# Refining a minibinder against a Negativicoccus peroxiredoxin

The target is a thioredoxin-dependent peroxiredoxin from Negativicoccus, a member of an enzyme family that reduces peroxides.

Target sequence: MANLEVGAQAPAFTAWADNGQTVTKDSLKGQKVILYFYPKDKTPGCTLEAQNFQRHIGDFQKLGYAVYGISRDDANSHQDFKAKEQLEFALLSDPQGQMCRDFGVLQTEDPSEKIARSTFVMDQQGVLTHIYHGVKPATHIQEILKDLQA

Starting binder, 94 residues: DKKIIKEAIKYVEELIEIFEEKDEFLVKNLKIVIEFLEKIDDKNDDDDDDDDDDEEDGEDLYEFLVEAIKEKKKNKKAYKLQKKILKLLKELLR

Here is the predicted structure of the unmutated complex.
Amino acid sequence: MANLEVGAQAPAFTAWADNGQTVTKDSLKGQKVILYFYPKDKTPGCTLEAQNFQRHIGDFQKLGYAVYGISRDDANSHQDFKAKEQLEFALLSDPQGQMCRDFGVLQTEDPSEKIARSTFVMDQQGVLTHIYHGVKPATHIQEILKDLQA
Amino acid sequence: DKKIIKEAIKYVEELIEIFEEKDEFLVKNLKIVIEFLEKIDDKNDDDDDDDDDDEEDGEDLYEFLVEAIKEKKKNKKAYKLQKKILKLLKELLR
């Protein structure tokens, strides 16, 4: 049962970046982080969302945040996706879905266990400061920026 | 209907021409709309196993078009094209 609340520690995780490196919650300590979960590489909505994060990557960097996108696609798919869409931020692979389950983003009542588009913001100690469920690609990035600049 | 899809593609292409050297982000995302419409056109020939995903993707693109042209209202041609595209997209997603 995923019961994540603002102010709690994010779940521990291990995922593989598109560059082949392992990324864990512990490896991100000291860094403010945005984790956004998306259903699948190269679909229209996921491409729109990724391009919006990329368009604003400088804004997030000025606020001290690193952006990570998470899906169940493998690293090769992520490399192709980044090359096609000219994305510069890391994409993490969770092929077994464990990170997605622990963050509570899988639609478990659906046999496909499709990722529900969600975003989590962590501080430098891995504490969740913002949680967004059921986000819309067209407006989500502006929503996050407004909240983080407040 | 393939006729509705081809008409929508035509209007999106006209919108791309208006902004091609003026707004790279908008043009890039309008091309995603083209790719979606072409995908739907191919599926009308008897491939239906992802229809729920296409509806969600179409809704995401619909919302994109609504937001992306909001600040382009002074371009009357773009605004008219946007309305035509949204109407056709809404019919396709019904």

The site centers on the target helix that carries Pro44, Gly45, Thr47, Leu48, Gln51, Asn52 and Arg55, flanked by loops bearing Lys42, Thr43, Lys114, Arg117 and Lys136 through Thr139. The binder meets it with its second and third helices.

Every structure and binding effect described here comes from computation rather than measurement. Each step makes substitutions in the parent sequence, the best design so far, and is judged against it.

## Step 1: I32T+F36M+D60I

Binder Ile32 rests against target Pro44 and Thr47, and Phe36 against Pro44. Binder Asp60 lies against Gly45 and Pro137 and forms a salt bridge with Arg117. Where I32T+F36M+D60I is made, predicted affinity slips, so the parent sequence stays. The variant cannot be placed reliably on the target. Thinner nonpolar cover over Pro44 may contribute, but the three effects cannot be separated here.

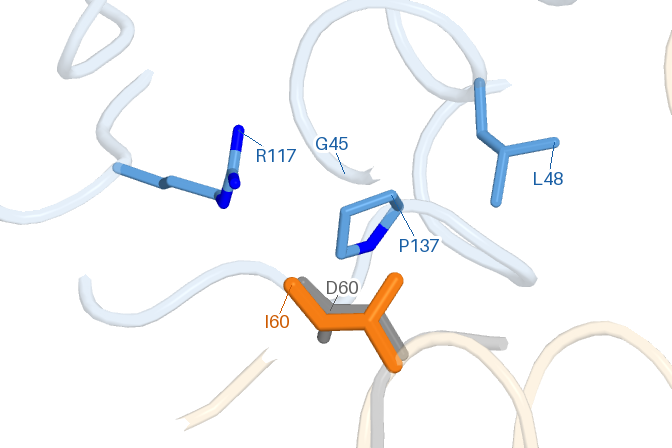
D60I beside target Gly45, Leu48, Arg117 and Pro137, with the old side chain gray, the new one orange and target residues blue. Dashes in these pictures mark polar contacts in a single prediction; the text goes by what most predictions agree on, which may be fewer bonds.

## Step 2: I32Y+D60Y+E67L

Binder Ile32 and Asp60 change again, along with Glu67, which touches target Thr139. Binding-wise, the I32Y+D60Y+E67L variant is predicted to be severely impaired, and it is dropped. No dependable binding arrangement emerges. Two bulky tyrosines might crowd the target helix, though no single substitution can be blamed.

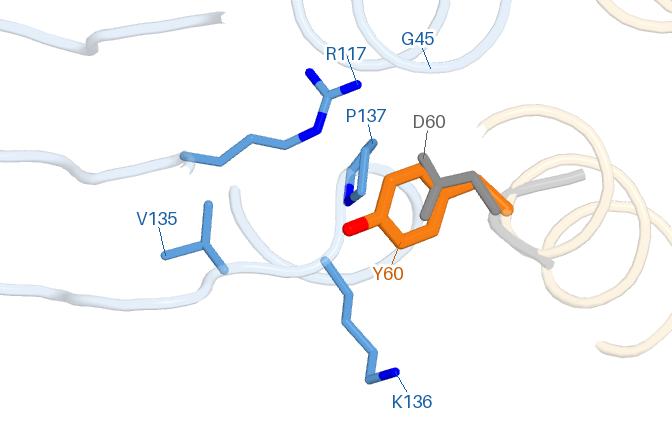
D60Y with target Gly45, Arg117, Val135, Lys136 and Pro137.

## Step 3: F25W

Binder Phe25 lies across target Gln51, Asn52 and Arg55. Predicted binding after F25W is about the same, and Phe25 stays. Tryptophan touches only Arg55. Its broader ring may suit the flat end of arginine well enough to offset the lost contacts.

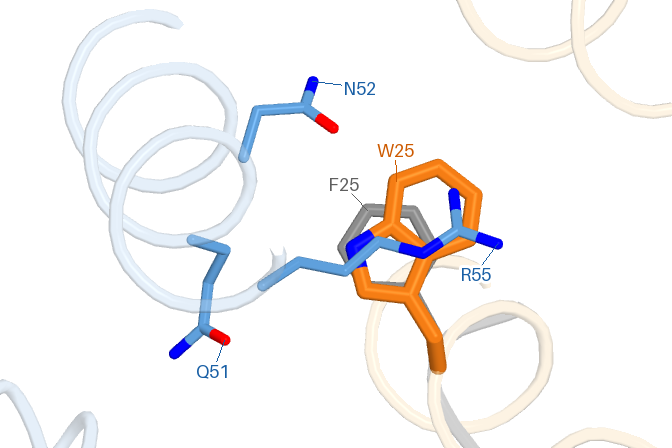
F25W with target Gln51, Asn52 and Arg55.

## Step 4: D53E

Binder Asp53 forms a salt bridge with target Lys114. The D53E variant is expected to associate about as readily as the parent sequence, which is retained. The longer glutamate keeps the charge but finds no lasting partner, suggesting that this salt bridge contributes little, as is common for ion pairs exposed to water.

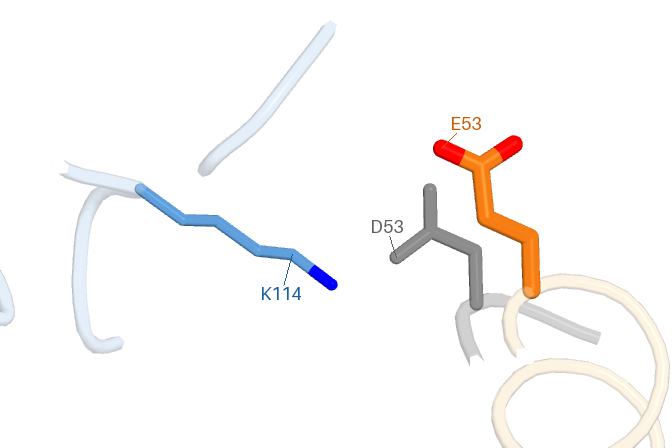
D53E with target Lys114.

## Step 5: L61E

Binder Leu61 contacts target Pro44. With L61E, the binder appears in the model to bind much less tightly, so leucine remains. The variant's position on the target is uncertain. A carboxylate is costly to bury in nonpolar surroundings, and it could disturb either the interface or the packing of the binder's own helices.

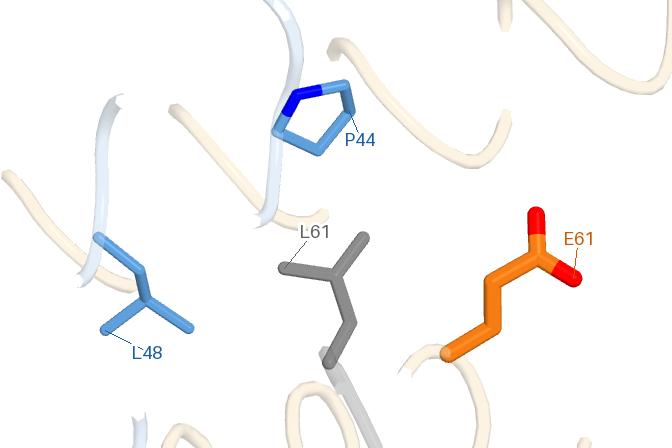
L61E, laid onto the parent's pose, with target Pro44 and Leu48.

## Step 6: I32L

Binder Ile32 touches both Pro44 and Thr47 of the target. Following I32L, predicted binding is essentially unaltered, and isoleucine is kept. Leucine retains Thr47 but leaves Pro44, as does the binder's Phe36. A nonpolar side chain of the same size seems adequate here despite its different branching.

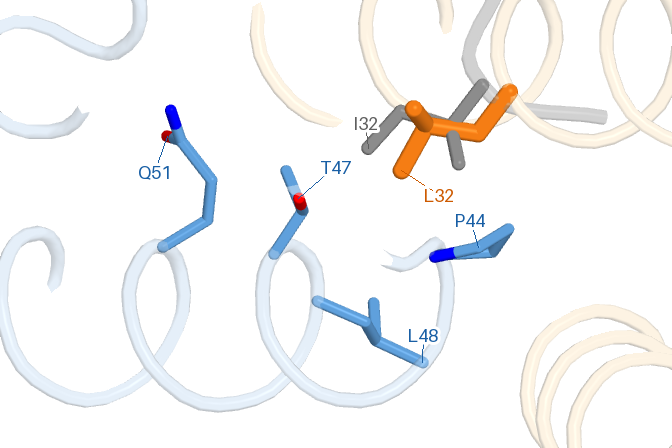
I32L with target Pro44, Thr47, Leu48 and Gln51.

## Step 7: D57F

Binder Asp57 sits against target Pro44. Where D57F is made, computed affinity falls sharply, and the substitution is discarded. No trustworthy complex is obtained. The ring may be too large for this spot, and it removes a negative charge from the start of the target helix, where free backbone NH groups welcome one.

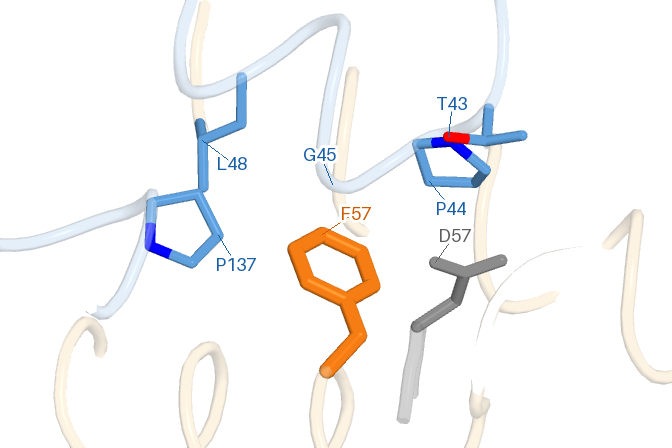
D57F with target Thr43, Pro44, Gly45, Leu48 and Pro137.

## Step 8: E56P

Binder Glu56 pairs with target Lys114. Binding-wise, the E56P variant is modelled as greatly impaired, leaving the parent sequence in place. Its docking is unresolved. Proline removes the charge and lacks the backbone NH that a helix relies on, so it may also distort the binder's third helix.

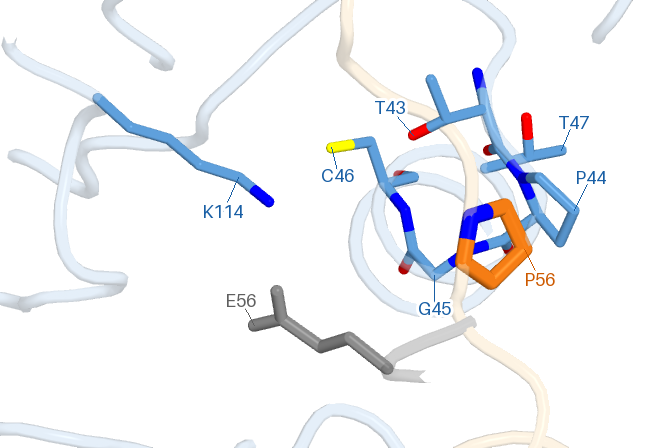
E56P, laid onto the parent's pose, with target Thr43 through Thr47 and Lys114.

## Step 9: D60I

Binder Asp60, which touches target Gly45 and Pro137 and pairs with Arg117, now changes alone. Predicted binding after D60I is stronger, and this variant becomes the parent sequence.

Isoleucine keeps Gly45 and Pro137 and reaches Leu48. Binder Glu56 takes over the salt bridge to Arg117, and Asp57 gains a hydrogen bond to the Gly45 backbone, while Leu61 eases away from Pro44. The likely benefit is that a nonpolar side chain covers a nonpolar patch while a neighbor satisfies the arginine. D60I was also part of step 1, where the accompanying substitutions apparently masked its value.

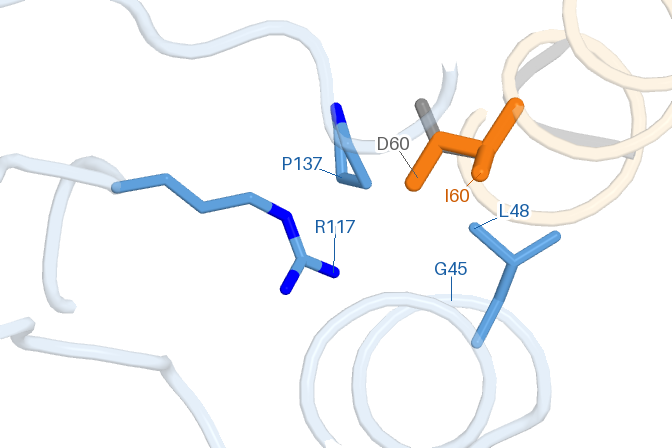
D60I with target Gly45, Leu48, Arg117 and Pro137.

## Step 10: E35W

Binder Glu35 has no consistent contact with the target. The E35W variant is predicted to associate more readily than the parent sequence, and replaces it. Tryptophan spreads over target Lys42, Thr43, Pro44 and Thr47, and binder Ile32 now also reaches Leu48. The large, flat ring probably helps by covering surface that glutamate left unused.

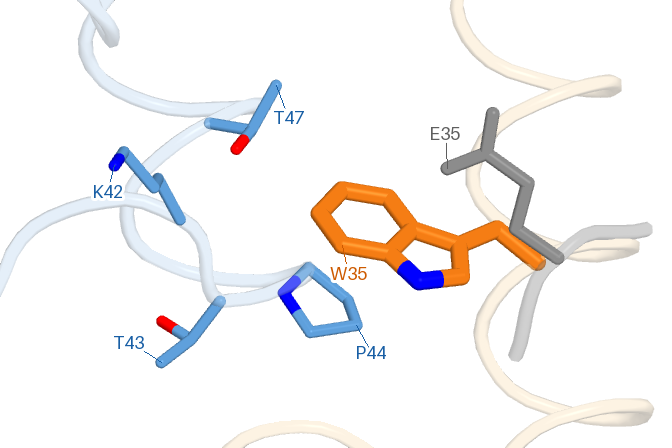
E35W with target Lys42, Thr43, Pro44 and Thr47.

## Step 11: E63D

Binder Glu63 only grazes target Ala138. With E63D, the binder is expected to bind about as tightly, so Glu63 stays. Aspartate brushes Lys136 and Ala138, and binder Ile60, whose contact with Leu48 comes and goes between models, touches it here. Either acid seems acceptable at this edge of the site.

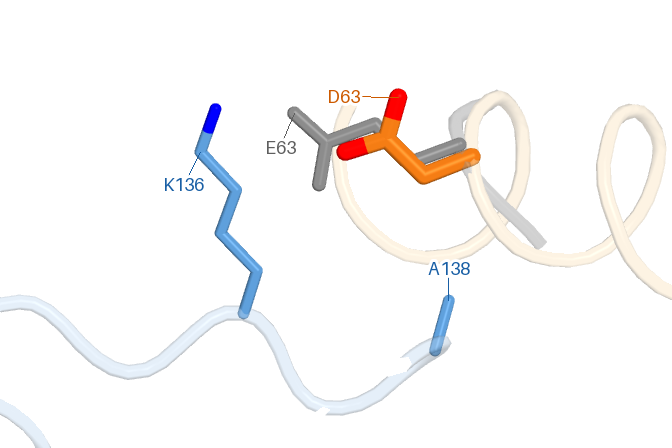
E63D with target Lys136 and Ala138.

## Step 12: W35N

Binder Trp35 covers target Lys42, Thr43, Pro44 and Thr47. Following W35N, predicted binding is reduced, and tryptophan is retained. The small, polar asparagine makes no persistent contact, much like the original glutamate. This suggests that the gain in step 10 comes from the ring rather than merely from removing a charge.

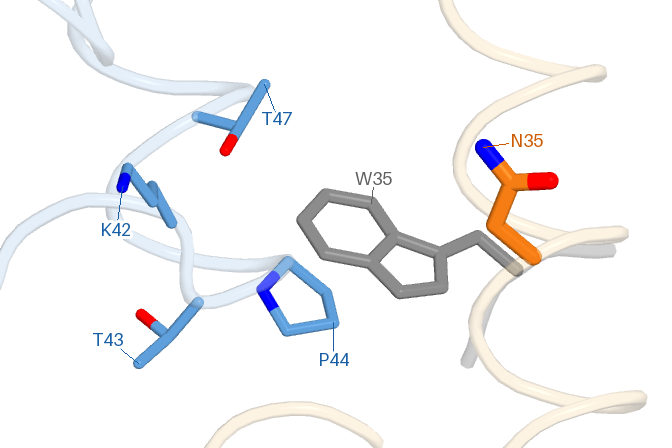
W35N with target Lys42, Thr43, Pro44 and Thr47.

## Step 13: D52I+L61A+E67M

Binder Asp52 skims target Lys114, Leu61 lightly touches Pro44 and Leu48, and Glu67 rests on Thr139. Where D52I+L61A+E67M is made, predicted affinity drops steeply, and the parent sequence stands.

Ile52 loses touch with the target, Ala61 only grazes Leu48, and Met67 exchanges Thr139 for a faint contact with Ala138. Binder Glu56 loses its bridge to Lys114, although Lys28 gains a hydrogen bond to target Gln86 and Ile60 touches Leu48. Together with step 5, this hints that Leu61 supports the binder's fold, but any of the three substitutions could be responsible.

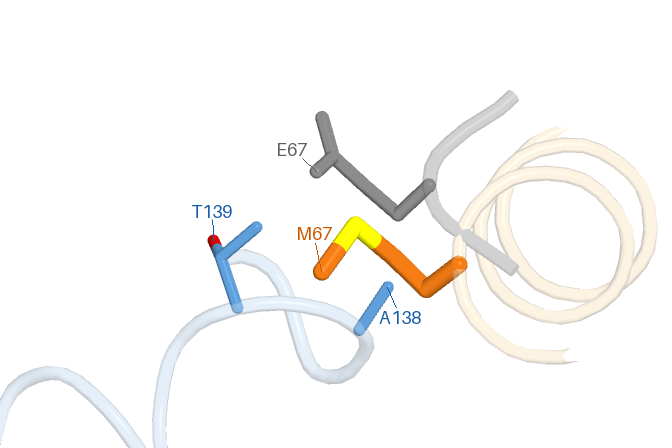
E67M with target Ala138 and Thr139.

## Step 14: I32V+D57E+F64I

Binder Ile32 touches target Pro44, Thr47 and Leu48, and Phe64 also rests on Leu48. Binder Asp57 contacts Pro44 and hydrogen-bonds to the Gly45 backbone. Binding-wise, the I32V+D57E+F64I variant is computed to be heavily impaired, and it is set aside. Its placement is too uncertain to show contacts. Shrinking two side chains around Leu48 could leave a gap, though their effect cannot be separated from that of D57E.

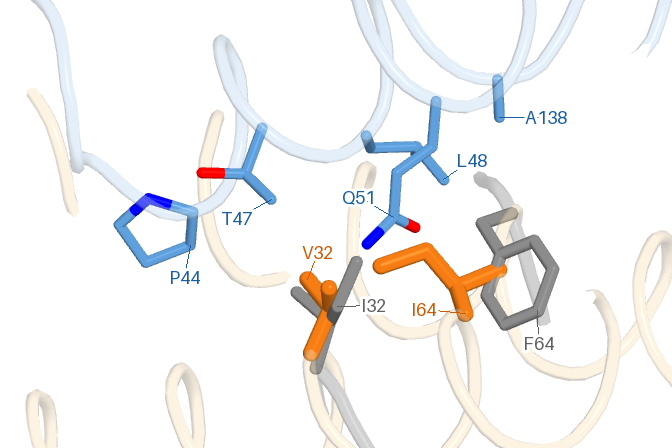
I32V+F64I with target Pro44, Thr47, Leu48, Gln51 and Ala138.

## Step 15: I32L+E56F+D57E

Binder Ile32 and Asp57 start with the same contacts as in step 14, and Glu56 bridges to target Lys114 and Arg117. Predicted binding after I32L+E56F+D57E is much weaker, so none is carried forward.

Phe56 loses both salt bridges and finds nothing in their place. Glu57 preserves aspartate's contacts, Leu32 leaves Pro44, and binder Trp35 leaves Thr47. Since I32L was tolerated earlier, the lost charge at position 56 is the leading suspect, consistent with step 8, though E56F is never tested alone.

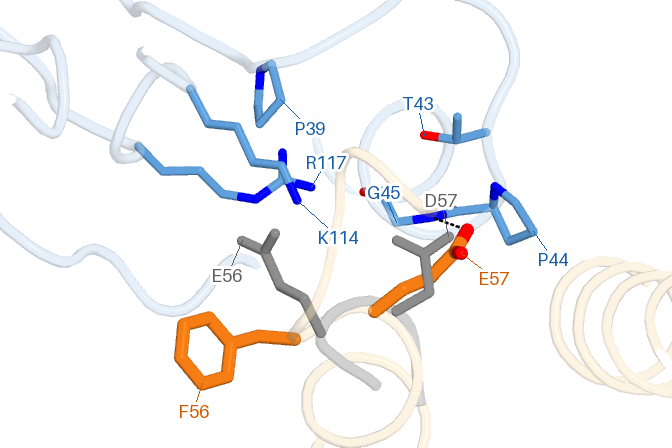
E56F+D57E with target Pro39, Thr43, Pro44, Gly45, Lys114 and Arg117.

## Step 16: E13K+I18V+N29Q

Glu13 and Ile18, in the binder's first helix, make no regular target contact, while Asn29 touches target Leu48. The E13K+I18V+N29Q variant is expected to associate more readily than the parent sequence, and is adopted.

Gln29 keeps Leu48 and hydrogen-bonds to target Gln51 and Asn52, while binder Phe25 gives up Asn52. Glutamine's extra reach plausibly explains the gain. Lys13 and Val18 remain off the interface but could act through the fold, so the credit stays with the group.

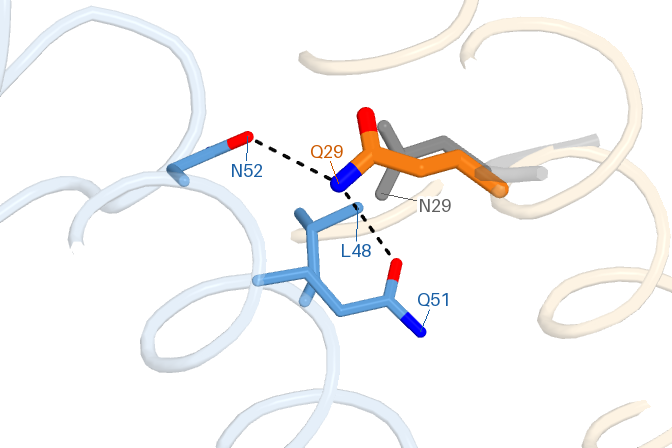
N29Q with target Leu48, Gln51 and Asn52.

## What this target wants from a binder

The best design carries E13K+I18V+N29Q+E35W+D60I. It is predicted to bind far better than the starting binder, with a confidently modelled interface.

Final sequence: DKKIIKEAIKYVKELIEVFEEKDEFLVKQLKIVIWFLEKIDDKNDDDDDDDDDDEEDGEILYEFLVEAIKEKKKNKKAYKLQKKILKLLKELLR

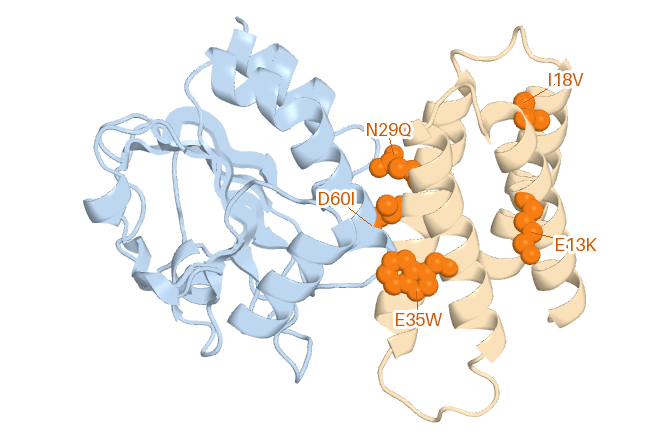
The final complex, with the target pale blue, the binder pale orange and side chains that differ from the start as orange spheres.

The predictions favor nonpolar cover over the target's Pro44 to Leu48 stretch. Binder Trp35 supplies a broad ring over Lys42, Thr43, Pro44 and Thr47, and Ile60 fills the space by Gly45 and Pro137; these are the two gains shown by single substitutions. Isoleucine or leucine at position 32, Phe36 and Phe64 complete the cover, and Leu61 is best kept despite its slight contact.

Around this core, the predictions favor matched polar groups: Glu56 facing target Arg117, Asp57 accepting a hydrogen bond from the Gly45 backbone, and probably Gln29 reaching Gln51 and Asn52. The rim is more forgiving. Either phenylalanine or tryptophan serves at position 25, and either acid at 53 and 63, although in the final model Asp53 pairs with target Lys40 and Lys114, and Glu63 with Lys136.

The predictions disfavor a charge at binder position 61, proline at 56, a bulky ring at 57 and a small polar residue at 35. Tyrosines at 32 and 60, smaller side chains at 32 and 64, phenylalanine at 56 and nonpolar residues at 67 also warrant caution, though they fare poorly only in combinations that leave the cause open.